The target is a VapC family toxin from a type II toxin-antitoxin system of Prosthecobacter sp.

Target sequence: MRVFLDTNILLDVLEQRAPHDADSLNVLQCCGTRGHQVFMAWHSLANVFYIYGLKAGEATARKALQELLQVVTIATVGHEQALRAFTLGFTDLEDALQTVSAESCSAQCIITRNGPDFAASPVPVLTPVEFLLQYP

Starting nanobody, numbered sequentially along the chain: QVQLVESGGGLVQAGDSLRLSCAASGRDFILYPIGWFRQAPGKERERVASILWLTGDTDYADSVKGRFTISRDNAKRTLYLQMNTLKPEDTAVYYCAAEDYRGYFYWGQGTQVTVSS

Computed backbone of the complex, before any changes:
């Protein structure tokens, strides 16, 4: 299946954010083992680099992101997707931008710990625990 | 899905150094703990050192801390174990291993390290 990751799932893994890091890492590992395609937003790359780079240093963040891109694909978006994001009724525009990115790669679900923030999403939303229960 | 091939074992004298290599193929090891185990004659297999490939975070057994260093070369997809100040007690078959989220291990064939006094 095609699975889209919220920026915070990536940060859980890279920053080892207890207690959530194990479940978020297990989602990526499960997708690799089962042959699911995993996607992230283009803008998440910059956000992860900035946030993780502050904690671990830029050289470390750069190396980690290069390795991450071996197992996660950037969803392709353009101007039309950006315009659509403003129509979805999200409070947080960044979450709308992630949602249109998930639509653009035909993701079957978005993985996030913050389900209520994605209430307006037309793409089904699962927490890491919910995903692992449904697709062991 | 992960193939692991060890090399670099041999016979050395106490106090010597030795470097083991593990060629890793596939992409699944990127997200798993990957590392070294050893099994001495008549003993259970034990963890020596591990690294999370994605972040570079390492962990060591107490018996080897300060003497052994695990590292990786991202471009060569190779895991290393630098073993310094070797003791006869370090004599074992050393295995490269990767763990998945279900707790299953992928193993290499092993490489023999023998430390004579």
């Amino acid at each position: 299946m095609r699975v889209f990751l919220d920026t915070n799932i990536l940060l859980d893994v890279l920053e080892q954010r207890a207690p959530h890091d194990a479940d978020s890492l297990n989602v990526l590992q499960c997708c690799g083992t089962r042959g699911h395609q995993v996607f992230m937003a283009w803008h998440s790359l910059a956000n992860v680099f900035y946030i993780y780079g502050l904690k671990a240093g830029e050289a470390t963040a750069r190396k980690a992101l290069q390795e991450l891109l071996q197992v996660v694909t950037i969803a392709t978006v353009g101007h039309e997707q950006a315009l659509r994001a403003f129509t979805l009724g999200f409070t947080d525009l960044e979450d709308a931008l992630q949602t249109v990115s998930a639509e653009s790669c035909s993701a079957q679900c978005i993985i996030t710990r913050n389900g209520p923030d994605f209430a307006a999403s037309p793409v089904p939303v699962l927490t890491p625990v919910e995903f692992l229960l449904q697709y062991p | 899905q992960v193939q692991l091939v060890e090399s670099g074992g041999g016979l050395v004298q106490a106090g010597d150094s030795l470097r083991l290599s593990c060629a890793a193929s596939g992409r699944d090891f990127i997200l798993y703990p990957i590392g070294w185990f050893r099994q001495a004659p008549g003993k259970e297999r034990e963890r020596v050192a591990s690294i999370l490939w994605l972040t570079g975070d390492t962990d060591y057994a107490d018996s080897v801390k300060g003497r052994f260093t695990i590292s990786r070369d991202n471009a060569k997809r190779t895991l290393y174990l630098q073993m310094n100040t070797l003791k006869p007690e370090d004599t074992a078959v050393y295995y490269c291993a990767a763990e998945d989220y279900r707790g299953y291990f992928y193993w290499g064939q092993g490489t023999q390290v023998t430390v004579s006094s």

Every structure and every effect on binding described here is predicted by computation, not measured.

Problem: The starting design is the first baseline. Binder L31, in CDR1, lies against target L28, Q29 and V71. Binder L54, in CDR2, meets target L14, E67 and L68, and binder Y101, in CDR3, covers target N26, Q29 and C30. What does L31M/L54F/Y101V do?

Solution: The mutant ranks far worse, and the baseline stays. It cannot be placed reliably on the target, so its contacts are unknown, and no single swap can be blamed.

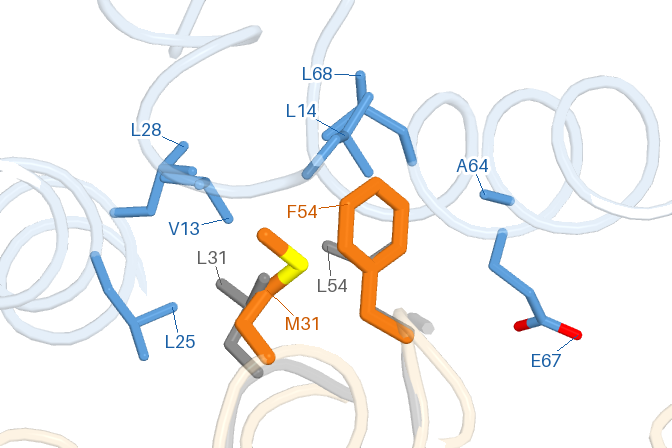
L54F and L31M overlaid on the baseline's pose near target L14, L25, L28, E67 and L68, with old side chains gray, new ones orange and target residues blue. Each close-up shows one of several predicted models, with close polar atoms joined by dashes; the description keeps to bonds found in a majority of the models.

Problem: What if L54G alone removes the binder side chain that touches target L14, E67 and L68?

Solution: Predicted binding is far weaker, again with no dependable binding geometry, so the leucine stays. Glycine probably leaves the target's leucines uncovered, and it may also loosen CDR2.

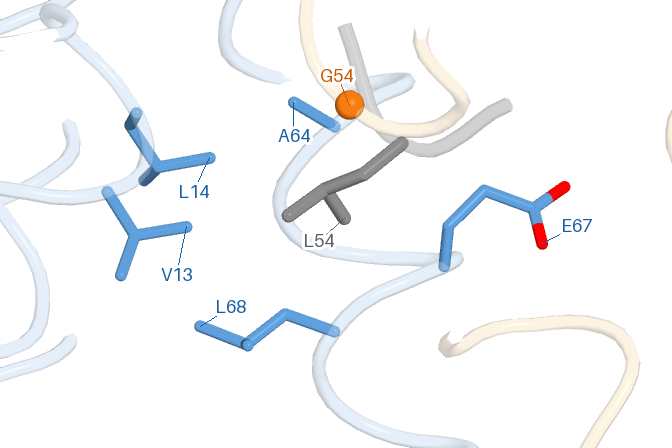
L54G overlaid on the baseline's pose, beside target V13, L14, A64, E67 and L68.

Problem: Binder D28, in CDR1, only grazes target G32. How does D28W fare?

Solution: It is predicted to bind better and becomes the baseline. The tryptophan rests against target G32 and V71. Binder I30 shifts from target Q70 to E67, and binder Y101 gains a backbone hydrogen bond to target Q29. Glycine leaves room on a helix surface, and a broad ring likely covers this nonpolar spot better than a short, charged aspartate can.

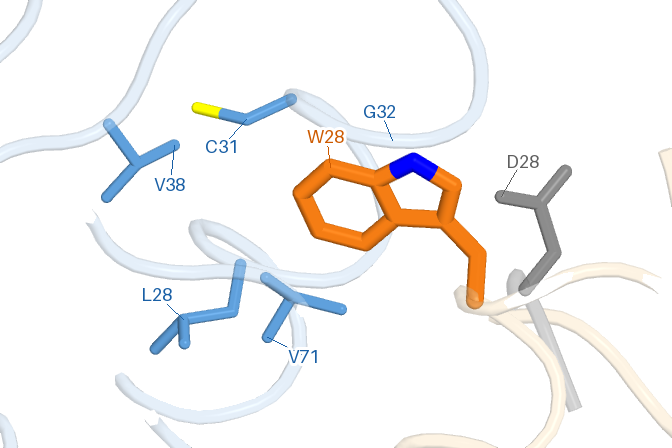
D28W with target L28, C31, G32, V38 and V71.

Problem: Binder L31 touches target L28, Q29 and V71 and makes a backbone hydrogen bond to that glutamine. What follows from L31F?

Solution: The mutant ranks about the same and is not adopted. The phenylalanine keeps the hydrogen bond and touches target L25, L28, L68 and V71, while binder W28 gains target L28 and V38. However, binder I30 loses target V71, and binder W53 and L54 lose a hydrogen bond and a contact, respectively, with target E67. The gains and losses may cancel.

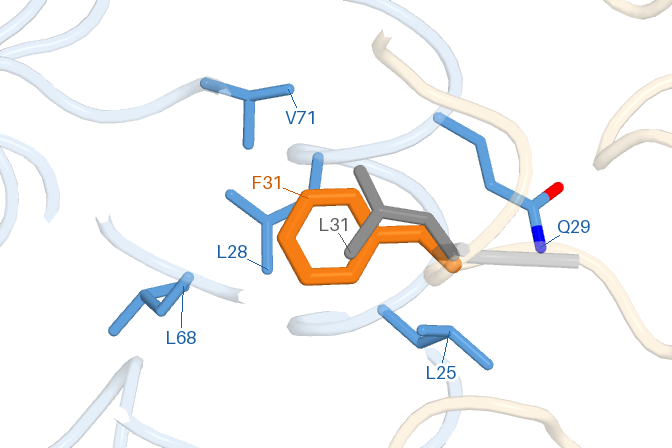
L31F among target L25, L28, Q29, L68 and V71.

Problem: Binder F105, in CDR3, has no lasting contact with the target. What is the effect of adding a hydroxyl through F105Y?

Solution: Predicted binding is essentially unchanged, and the baseline stands. The tyrosine also stays clear of the target, so its hydroxyl presumably has no partner there.

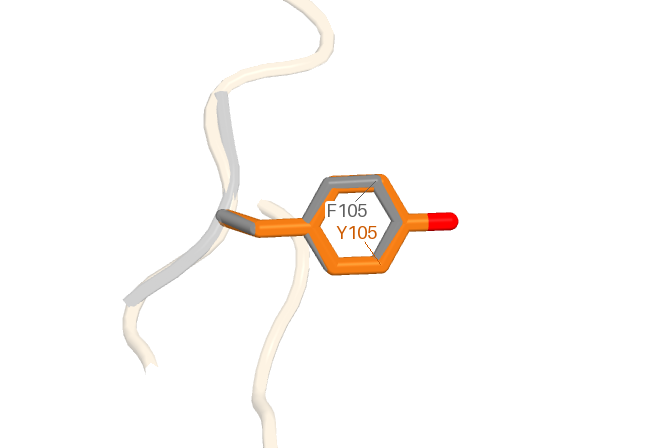
F105Y, with no target residue near enough to be drawn.

Problem: Binder D57, in CDR2, forms a hydrogen bond with Q16 in a target loop. What happens with D57S?

Solution: The mutant ranks about level with the baseline and does not replace it. Serine keeps the bond to target Q16, and binder Y101 picks up target T33. A neutral glutamine can pair with a hydroxyl as well as a carboxylate, so the charge appears dispensable.

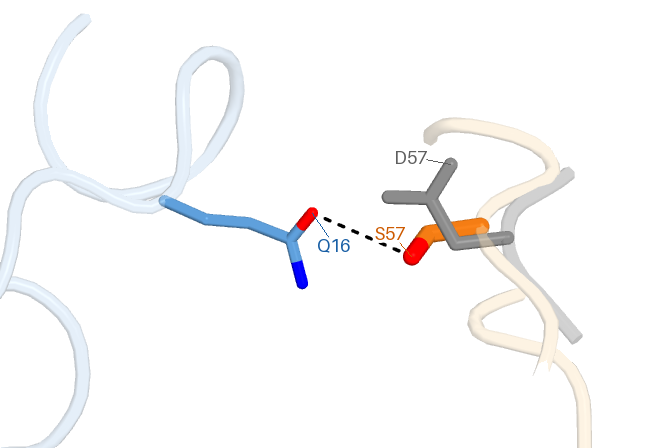
D57S beside target Q16.

Problem: Binder T55, in CDR2, leans on target L14. How does the design respond to T55V, which trades a hydroxyl for a methyl?

Solution: The modelled interface is about as good as before, and threonine is retained. Valine touches the same target leucine, which suggests that the branched shape the two residues share is enough for this contact.

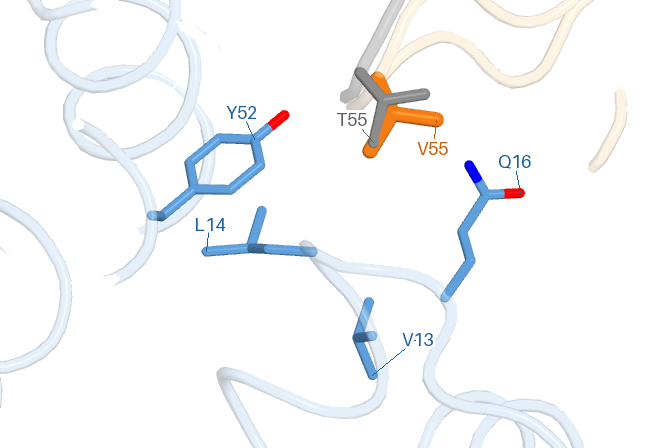
T55V near target V13, L14, Q16 and Y52.

Problem: Binder F29, in CDR1, makes no consistent contact with the target. Where does F29L rank?

Solution: It ranks worse and is dropped. The leucine does not engage the target either. Binder Y101 gains target T33, but binder Y32 no longer rests on target Q29, and binder W53 loses its hydrogen bond to target E67. The phenylalanine probably supports the loops from within, positioning the residues that do touch.

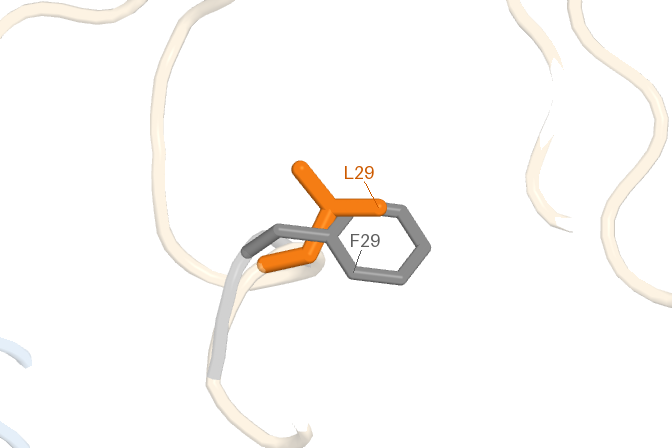
F29L, with no target residue within drawing range.

Problem: Binder L52, in CDR2, just brushes target Q16. What does L52H bring?

Solution: Predicted binding hardly moves, so the baseline holds. Histidine makes fuller contact with target Q16 but forms no hydrogen bond to it. The added contact may only repay the cost of shielding a polar ring from water.

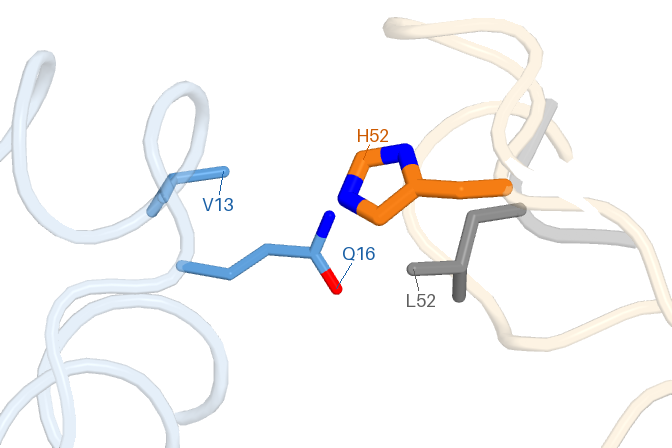
L52H near target V13 and Q16.

Problem: Binder L31 sits against target L28, Q29 and V71. What comes of placing a carboxylate there with L31E?

Solution: The mutant is predicted to bind far more weakly and is discarded. No trustworthy arrangement of the complex emerges. Since leucine and phenylalanine both suit this largely hydrophobic site, the likely cause is the cost of burying a charge without a partner.

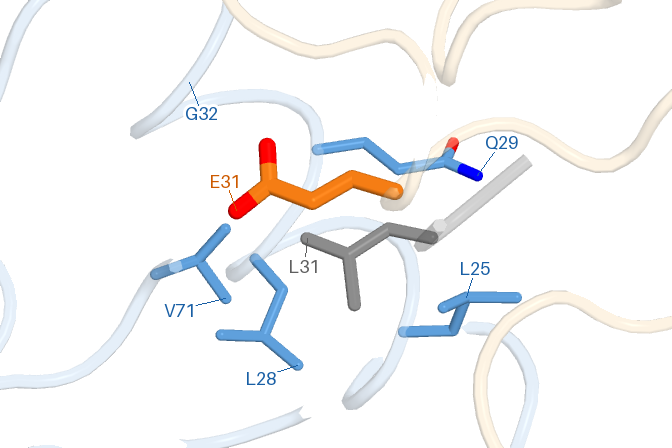
L31E with target L25, L28, Q29, G32 and V71.

Problem: Binder L31 contacts target L28, Q29 and V71, binder L54 contacts target L14, E67 and L68, and binder D57 bonds to target Q16. How does L31F/L54V/D57S compare with the baseline?

Solution: The modelled interface improves, and these swaps join D28W in the new baseline. Binder F31 reaches target L25, L28, L68 and V71, binder V54 keeps target L14 and L68, and binder S57 still bonds to target Q16. Binder W28 adds target L28 and V38, and binder Y32 bonds to the backbone of target Q29. Binder R27 lets go of target Q70 and V71, and binder I30 also leaves that valine.

L31F and D57S were each neutral alone, but L54V has not been isolated, so the credit belongs to the combination. Perhaps the smaller valine leaves room for the phenylalanine, since both approach target L68.

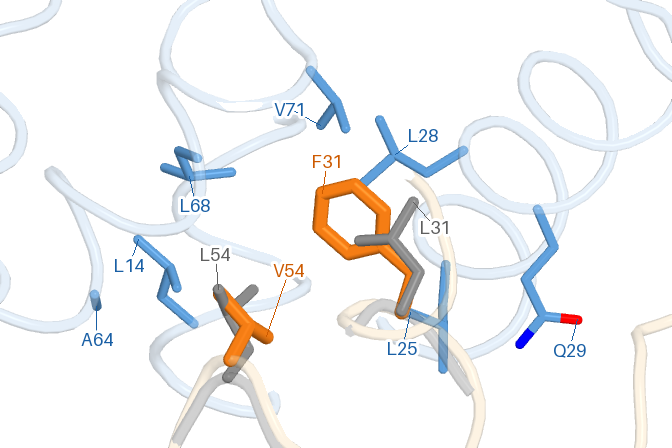
L31F and L54V with target L14, L25, L28, Q29, A64, L68 and V71.

Problem: Binder E99, in CDR3, has only marginal contact with target Q29. What does reversing its charge with E99R do?

Solution: Predicted binding is weaker, so glutamate stays. Arginine is just as marginal at target Q29, while binder V54 gains target A64 and binder Y101 gains target T33. These contacts do not explain the loss. Extra positive charge may be unwelcome in a loop where binder R102 already lies near target R34.

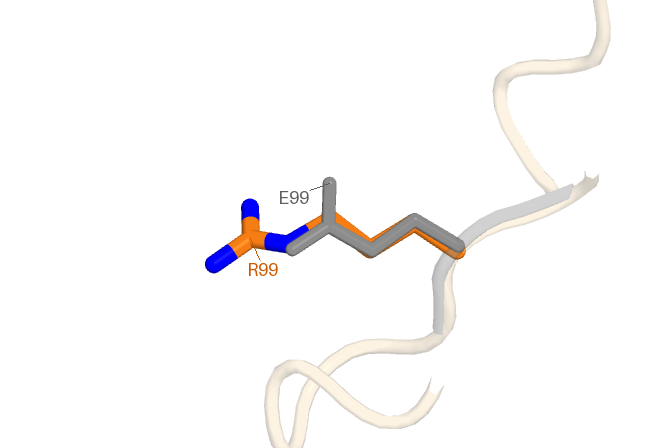
E99R, with no target residue close enough to appear.

Problem: Binder Y101 now spans target N26, Q29, C30 and L132, with a backbone hydrogen bond to that glutamine. What is the result of Y101S, which keeps a hydroxyl on a smaller side chain?

Solution: The modelled interface deteriorates sharply, and tyrosine is kept. Serine forms hydrogen bonds with target N26 and Q29 but no longer reaches target C30 or L132. Binder Y32 loses its bonds to target Q29 and T33, as does binder S57 to target Q16. The new polar contacts apparently cannot replace the surface that the ring covers.

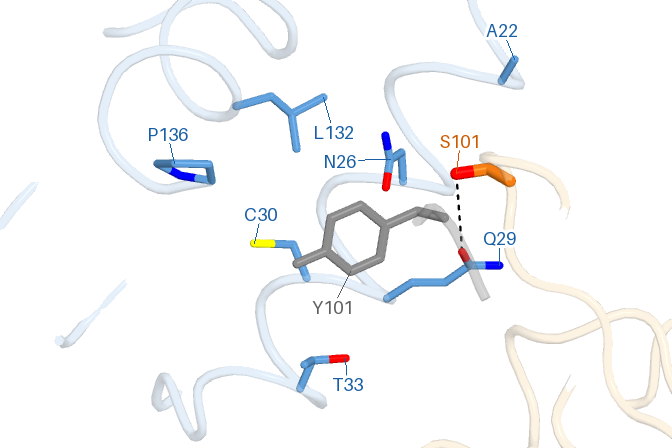
Y101S with target N26, Q29, C30, T33, L132 and P136.

Problem: Binder P33, in CDR1, scarcely reaches target Q29. How does P33Y turn out?

Solution: This mutant is predicted to bind more tightly and becomes the baseline. The tyrosine lies against target L25 and forms a hydrogen bond with target Q16. Binder L52 and V54 gain target Q16 and A64, respectively, although binder Y32 loses its bonds to target Q29 and T33 and binder W53 leaves target E67. Tyrosine likely fits because it offers a ring to the leucine and a hydroxyl to the glutamine.

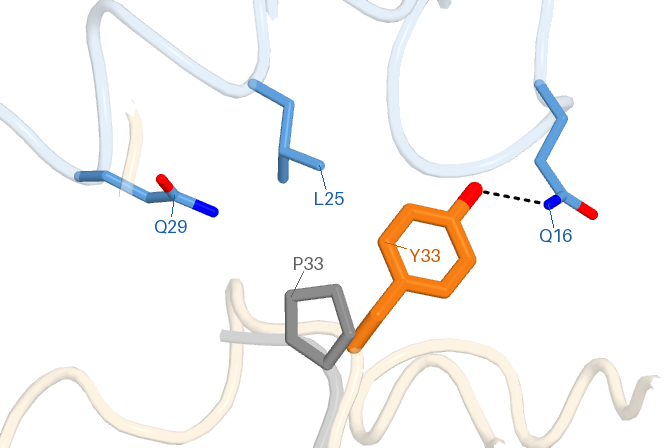
P33Y with target Q16, L25 and Q29.

Problem: Binder I30 rests on target E67, binder V54 sits against target L14 and A64, and binder E99 skims target Q29. What happens with I30V/V54P/E99Q?

Solution: The mutant ranks far worse and is set aside. Binder V30 only grazes target E67, binder P54 has no stable contact, and binder Q99 remains peripheral. Binder Y33 and S57 lose their bonds to target Q16, though binder Y32 regains its bond to target T33. Proline may distort CDR2, but the effects of the swaps cannot be separated.

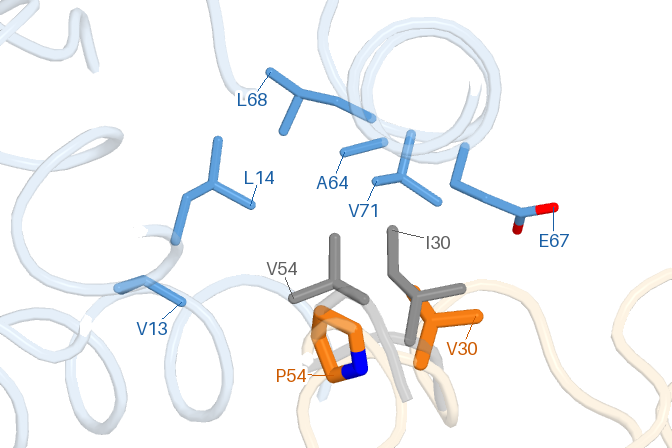
V54P and I30V near target V13, L14, A64, E67, L68 and V71.

Problem: Binder D100, in CDR3, lightly touches target Q29. What does lengthening it by one carbon with D100E do?

Solution: The mutant is predicted to bind worse, so aspartate remains. Glutamate makes only glancing contact with target Q29 and T33, which does not account for the result. The shorter side chain may help hold the shape of CDR3.

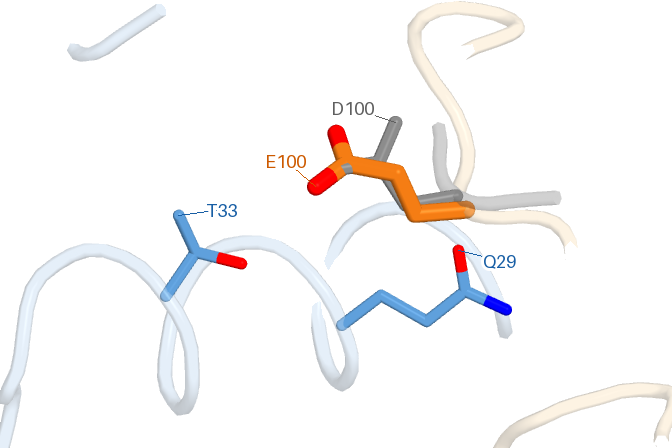
D100E beside target Q29 and T33.

The best design carries D28W/L31F/P33Y/L54V/D57S. It ranks far better than the start, and its interface is predicted with confidence.

Final sequence: QVQLVESGGGLVQAGDSLRLSCAASGRWFIFYYIGWFRQAPGKERERVASILWVTGSTDYADSVKGRFTISRDNAKRTLYLQMNTLKPEDTAVYYCAAEDYRGYFYWGQGTQVTVSS

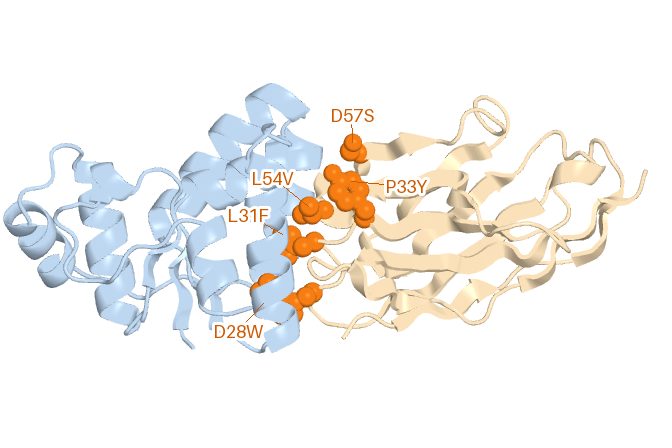
The whole final complex, with the target pale blue, the binder pale orange and the side chains that differ from the start shown as orange spheres.

Against this target, the predictions favor a binder that covers the nonpolar parts of the helices with aromatic and aliphatic side chains. In CDR1, that means tryptophan at 28 over target L28, G32, V38 and V71, a hydrophobic residue such as phenylalanine at 31 among target L25, L28, L68 and V71, and tyrosine at 33 between target L25 and Q16. In CDR2, they favor valine or leucine at 54 against target L14, and a hydrogen-bonding residue at 57, charged or not, for target Q16. In CDR3, they favor tyrosine at 101 across target N26, Q29, C30, T33 and L132, with a hydrogen bond to target R34. Binder positions 52, 55 and 105 tolerate the swaps tried.

The predictions argue against a negative charge at binder position 31 and against cutting back to glycine at 54 or serine at 101. Proline and phenylalanine at 54 are suspect too, though each appears only alongside other swaps. Binder F29, E99 and D100 make little or no contact with the target, yet a single swap at each ranks worse, so the predictions favor leaving them as they are.